An aspartate stands out at this site, a negative charge among mostly nonpolar side chains on acyl-coenzyme A thioesterase 13 from Crocodylus porosus.

The target: MNRIPSLQSQIRPGPWSDAHRHHTVCLDKALSSVLSIKCLSATPRKIVCEMKVEQDFITEHGTMHGGLTATLIDIVSTAALMNSEKGVLGVSVDMNITYISGAKLGEELQITAQILKQGKHMAFTSVDLTNKATKKLIAQGRHTKFMAY

The starting 76-residue minibinder: SPQKAFARIIAQYLLGLAGYVKAAAENDPGFDPDVEVLKRHLRKLERQVKESEDPDDEDSQAALAAAREALRILES

Predicted starting complex, target first:
Amino acid sequence: MNRIPSLQSQIRPGPWSDAHRHHTVCLDKALSSVLSIKCLSATPRKIVCEMKVEQDFITEHGTMHGGLTATLIDIVSTAALMNSEKGVLGVSVDMNITYISGAKLGEELQITAQILKQGKHMAFTSVDLTNKATKKLIAQGRHTKFMAY
Amino acid sequence: SPQKAFARIIAQYLLGLAGYVKAAAENDPGFDPDVEVLKRHLRKLERQVKESEDPDDEDSQAALAAAREALRILES
């Protein structure tokens, strides 16, 4: 394992590296959750999405797997950057996630990603994961990416 | 449409993943990625876009092109 990302690791999308750091989640479940996302709005600096928590996303403890939460934060914040004026995928430098409460089967989640700052080489984003009906905060993330030009 | 713009972005993201998986498999004989799972989800994305209300719009066509290229990479 390299301690400094290789050129090929800079090509790979962020969800896989960050999901392995926080919670192991199989590729099938991660991709299924991504394809369950419905985009409500997409502007250059903000993306708002929703997703229903389905049975496959639930752990034995009755709440959504933390690795899927990390996947959602990664993909939607990355989508905000790809939809931005510069439109690049980038490479994850850091992702900080605070898991505040569990998401339960059948909940409708709202995923809101915002670009906090987009400089020449670094982009800083935030993501809020909330219950759509109650506004209860499920998780909150910060995602810093290196923008490969 | 926001959903169609998002579909294009997701397809481009998965194309990047496909390229990474292909390159990693070629450079590391011990790397054994679950290519069939990725192919299955790419086909599902393609179906979702084709079955949308307006699959001929620019974003939908870009999403389809990206998904098809990703599948081509994984199958080569």

That aspartate is the target's Asp28, which meets Arg40 and His41 of the binder's second helix, while the first helix covers a nonpolar patch and reaches a target strand. All structures and mutation effects here are inferred from computer predictions, with nothing measured. Each mutant is compared with the parent sequence, meaning the best binder so far.

Binding to the target with valine in place of Ile10 is predicted to be severely impaired. Isoleucine, on the first helix, touches the target's Val34 and Ile75. Valine, one carbon shorter, reaches only Val34, and the binder shifts, so reach probably matters here.

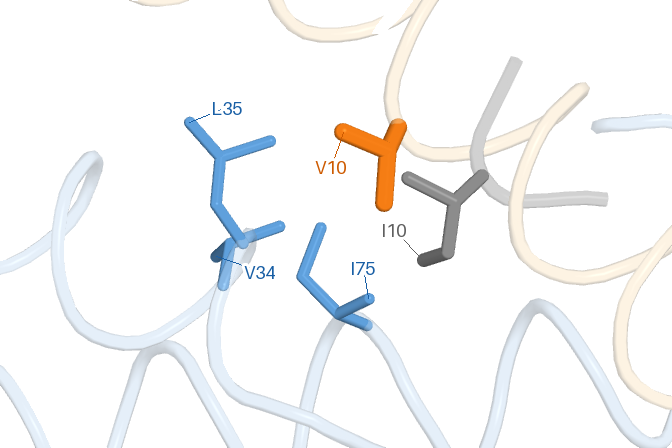
Valine in place of Ile10 near the target's Val34, Leu35 and Ile75, with the old side chain gray, the new one orange and target residues blue. Only one of the repeated predictions is pictured each time, with dashes for its possible hydrogen bonds; the text follows the consensus of the predictions, so the two can differ.

What phenylalanine in place of Tyr13 does, basically, is sharply reduce predicted binding. The tyrosine, on the same helix, lies against the target's Pro15, Ile75, Thr78 and Leu89, while the mutant has no reliable placement. Only the hydroxyl is removed, though these packing contacts don't explain why it should matter so much.

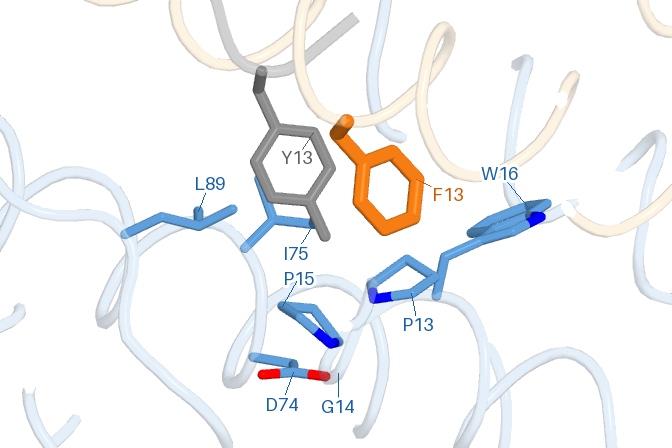
Phenylalanine in place of Tyr13, with the target's Pro15, Trp16, Asp74, Ile75 and Leu89.

Binding-wise, the mutant with glutamate in place of Gln3 is impaired in the prediction. Near the binder's N-terminus, glutamine rests on the target's Lys38 and hydrogen-bonds to the backbone of its Cys39. Glutamate only grazes Cys39, and the binder moves. The shape is similar, but a carboxylate cannot donate a hydrogen bond, which may be the problem.

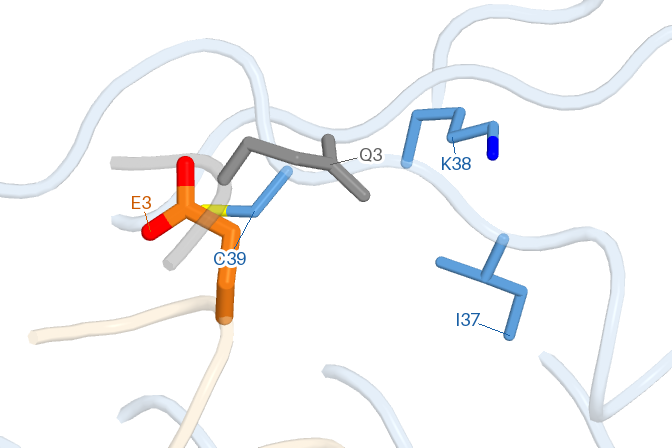
Glutamate in place of Gln3, beside the target's Ile37, Lys38 and Cys39.

If phenylalanine goes in place of Tyr20, expected binding drops steeply. This tyrosine, late in the first helix, both leans on and hydrogen-bonds to the target's Arg12. Phenylalanine offers the ring without the hydroxyl and yields no dependable complex, suggesting that the polar tip helps locate the helix.

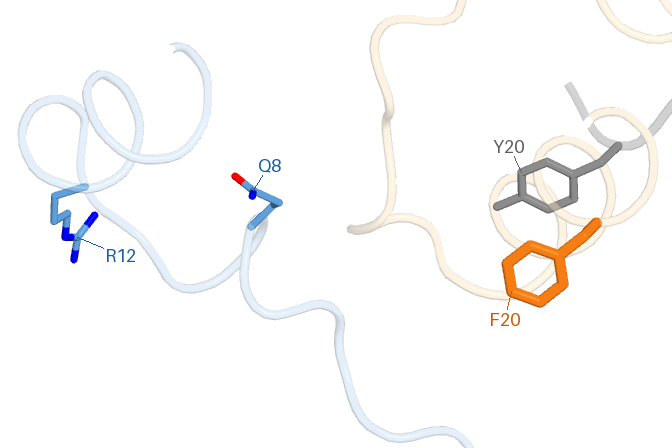
Phenylalanine in place of Tyr20, near the target's Gln8 and Arg12.

Predicted binding with alanine in place of Leu14 is greatly impaired. Either side chain merely brushes the target's Leu31, so direct contact doesn't explain it. The binder shifts, with its Pro2 leaving the target's Leu40 and Ser41; perhaps the leucine supports the binder's own helix packing.

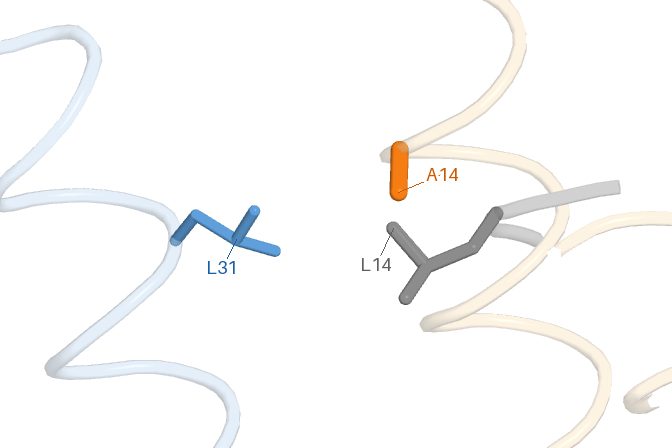
Alanine in place of Leu14, with the target's Leu31.

What serine in place of Ile10 does is cut modelled binding drastically. Where isoleucine meets the target's Val34 and Ile75, serine gives no trustworthy binding mode. A small polar group is presumably a poor filler for this greasy spot.

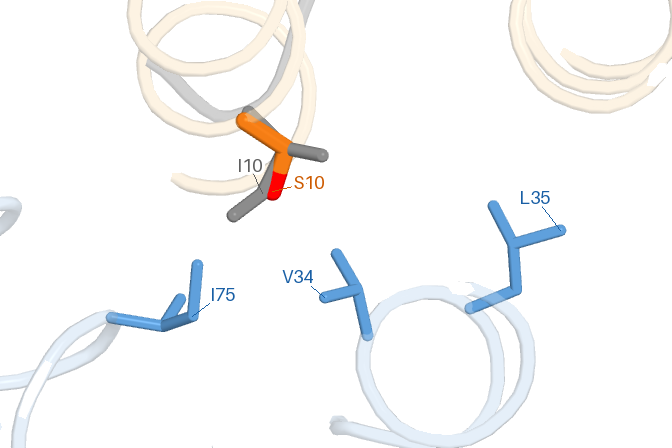
Serine in place of Ile10, near the target's Val34, Leu35 and Ile75.

In binding terms, the mutant with aspartate in place of Gln3 is predicted to be weaker. It hardly reaches the target's Cys39, the backbone hydrogen bond and Lys38 contact are gone, and the binder shifts. Like glutamate, aspartate has no side-chain donor, and it is shorter too.

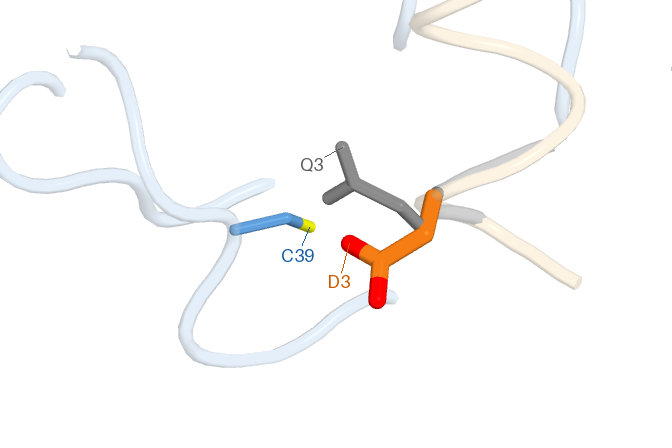
Aspartate in place of Gln3 near the target's Cys39, with the old binder laid onto the new pose.

If methionine goes in place of Phe6, computed binding goes down. The ring sits on the first helix among the target's Ile37, Cys39, Cys49 and Ala79. Methionine keeps Ile37 and Ala79 but trades the cysteines for Ile75 and Val76 as the binder resettles. A flexible chain seems to fit this pocket less well than a flat ring.

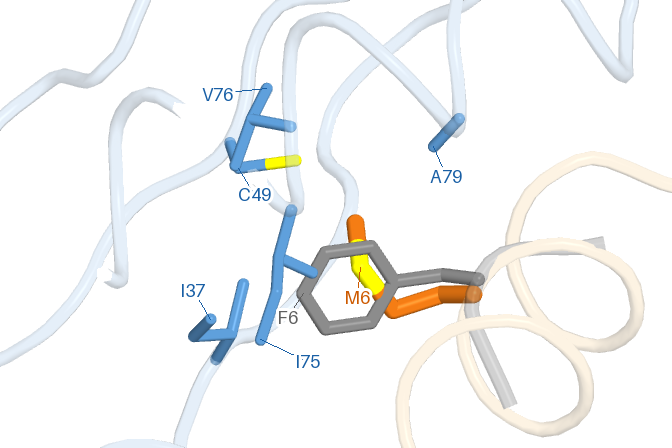
Methionine in place of Phe6 among the target's Ile37, Cys49, Ile75, Val76 and Ala79, with the old binder laid onto the new pose.

Binding with methionine in place of Gln3 is expected to be badly impaired. No convincing complex emerges. Methionine has about the right length but cannot reproduce glutamine's hydrogen bond to the target's Cys39 backbone, so size alone appears insufficient.

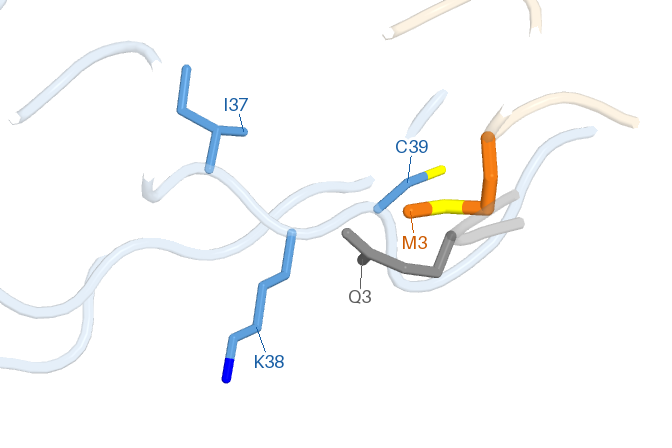
Methionine in place of Gln3, beside the target's Ile37, Lys38 and Cys39.

What lysine in place of Gln3 does is reduce predicted binding heavily. The binder again has no settled position. Lysine can donate hydrogen bonds, but it is longer than glutamine and would bring positive charge near the target's Lys38, either of which could hurt.

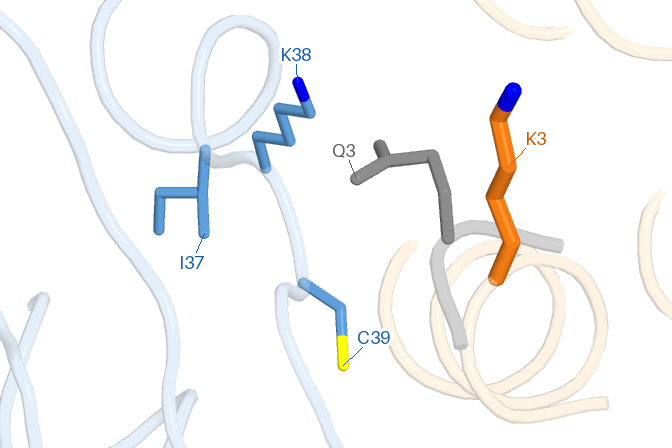
Lysine in place of Gln3, beside the target's Ile37, Lys38 and Cys39.

Binding-wise, the mutant with tyrosine in place of His41 is modelled as impaired. Histidine, on the second helix, hydrogen-bonds to both the side chain and backbone of the target's Asp28 and touches its Leu31, Ser32 and Leu35. Tyrosine keeps the packing and the side-chain bond but loses the backbone bond, a plausible cause of the decline.

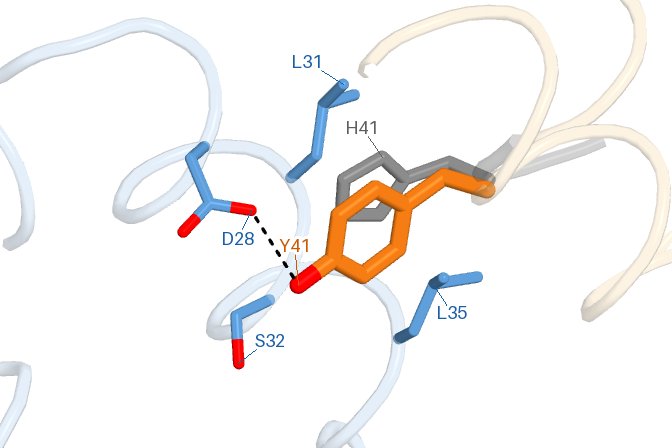
Tyrosine in place of His41, with the target's Asp28, Leu31, Ser32 and Leu35.

If isoleucine goes in place of Ala5, predicted binding goes up. Alanine, early in the first helix, has no lasting target contact, whereas isoleucine reaches the target's Ala42. The binder's Gln3 also gains a hydrogen bond to the backbone of the target's Ile37. The larger nonpolar group probably fills spare room at the interface edge. This mutant becomes the parent sequence.

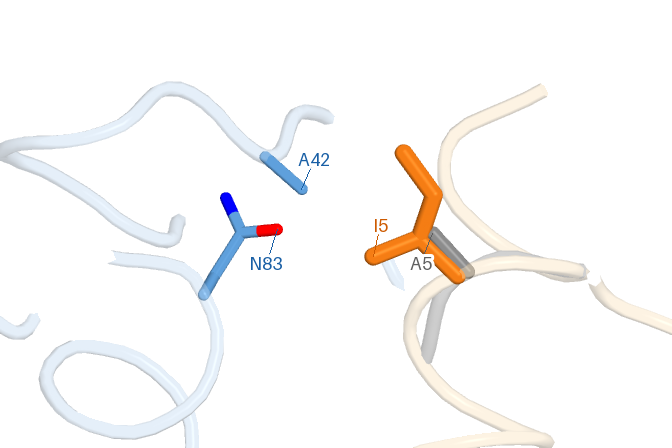
Isoleucine in place of Ala5, near the target's Ala42 and Asn83.

Computed binding with asparagine in place of Gln3 is strongly impaired. Glutamine now bonds to the target backbone at Ile37 and Cys39, while asparagine scarcely touches Cys39 and the binder shifts. The amide is the same but one carbon closer to the helix, apparently too short to reach.

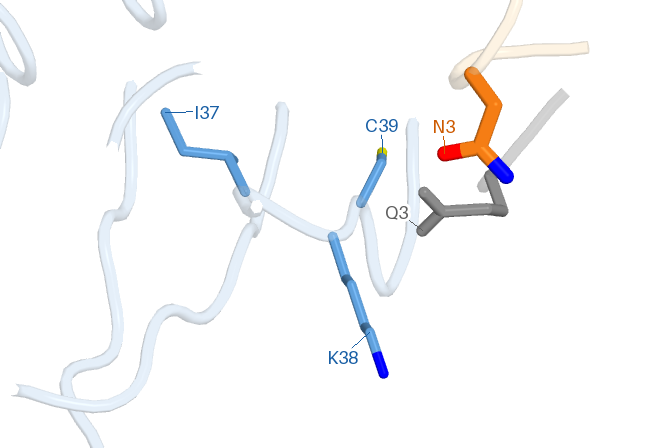
Asparagine in place of Gln3, beside the target's Ile37, Lys38 and Cys39.

What arginine in place of Ile10 does is lower expected binding dramatically. Isoleucine rests on the target's Val34 in this parent sequence, and the mutant cannot be placed with confidence. Arginine has plenty of reach, but burying its charge among nonpolar residues is likely costly.

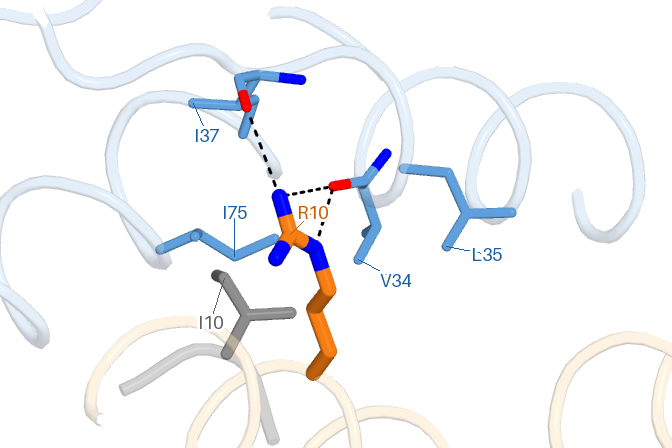
Arginine in place of Ile10, near the target's Val34, Leu35, Ile37 and Ile75.

As for binding, the mutant with lysine in place of Leu38 is predicted to be much weaker. This second-helix leucine only skims the target's Leu31. Lysine forms a salt bridge with the target's Asp28, but the binder shifts, its Arg40 loses its own bridge to Asp28, and its His41 loses a hydrogen bond there. The new pairing seems to displace better ones.

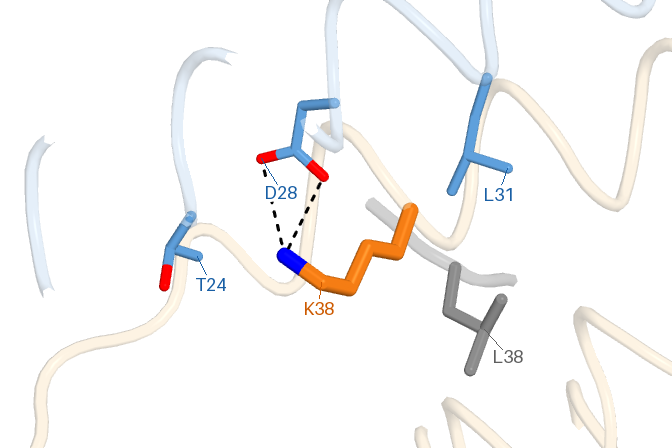
Lysine in place of Leu38, with the target's Thr24, Asp28 and Leu31.

If arginine goes in place of Glu36, modelled binding rises greatly. Neither residue at this second-helix position holds a target contact, so the cause is unclear. The binder shifts, its Tyr20 gains contact with the target's Gln8, and its Gln3 gives up the bond to the target's Ile37. The charge reversal may act through overall electrostatics or the binder's conformation. This mutant becomes the parent sequence.

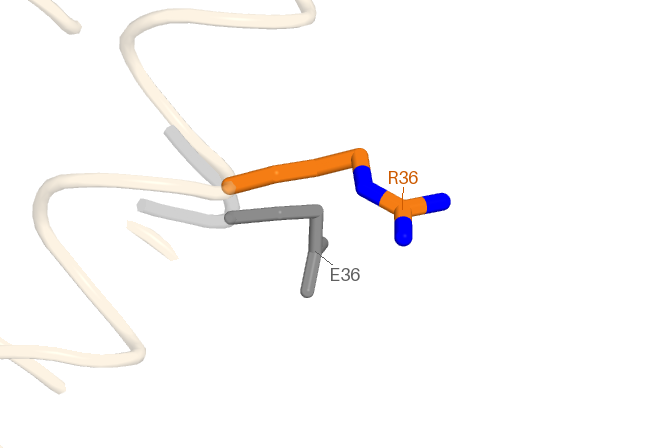
Arginine in place of Glu36, with no target residue close enough to draw.

Binding with leucine in place of Asp32 is predicted to be far poorer. Neither side chain stays in touch with the target, yet the binder moves, its Pro2 leaving the target's Cys39 and Leu40 and its Ile10 leaving the target's Ile75. Aspartate often caps the start of a helix, and losing such a cap on the second helix is one possible explanation.

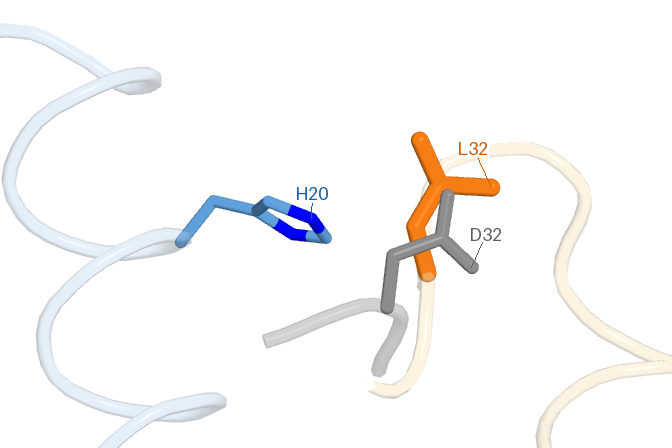
Leucine in place of Asp32 near the target's His20, with the old binder laid onto the new pose.

The best design overall carries isoleucine in place of Ala5 and arginine in place of Glu36, and is predicted to bind far better than the start: SPQKIFARIIAQYLLGLAGYVKAAAENDPGFDPDVRVLKRHLRKLERQVKESEDPDDEDSQAALAAAREALRILES

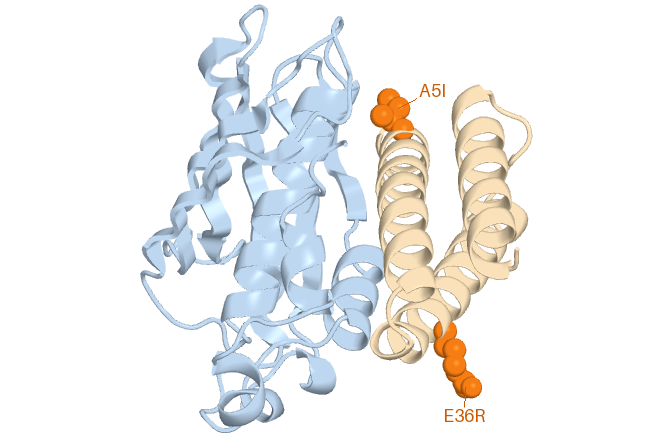
The whole final complex, with the target pale blue, the binder pale orange and the side chains that differ from the start as orange spheres.

For this target, the predictions favor a well-fitted nonpolar face on the binder's first helix: an aromatic ring at position 6 for the target's Ile37, Cys39, Cys49 and Ala79, isoleucine at 10 for its Val34 and Ile75, and isoleucine at 5 for its Ala42. Glutamine at 3 offers a neutral amide long enough to reach the target's backbone. Tyrosine beats phenylalanine at 13 and 20, and in the final model the binder's Tyr13 hydrogen-bonds to the target's Asp74.

On the second helix, they favor Arg40 and His41 as partners for the target's Asp28. The binder's Leu14, Asp32 and Arg36 are preferred too, despite little or no direct contact. What they disfavor is a shorter, polar or charged residue at 10, a charged, shorter or nonpolar replacement at 3, and a lysine at 38 that appears to compete for the target's Asp28.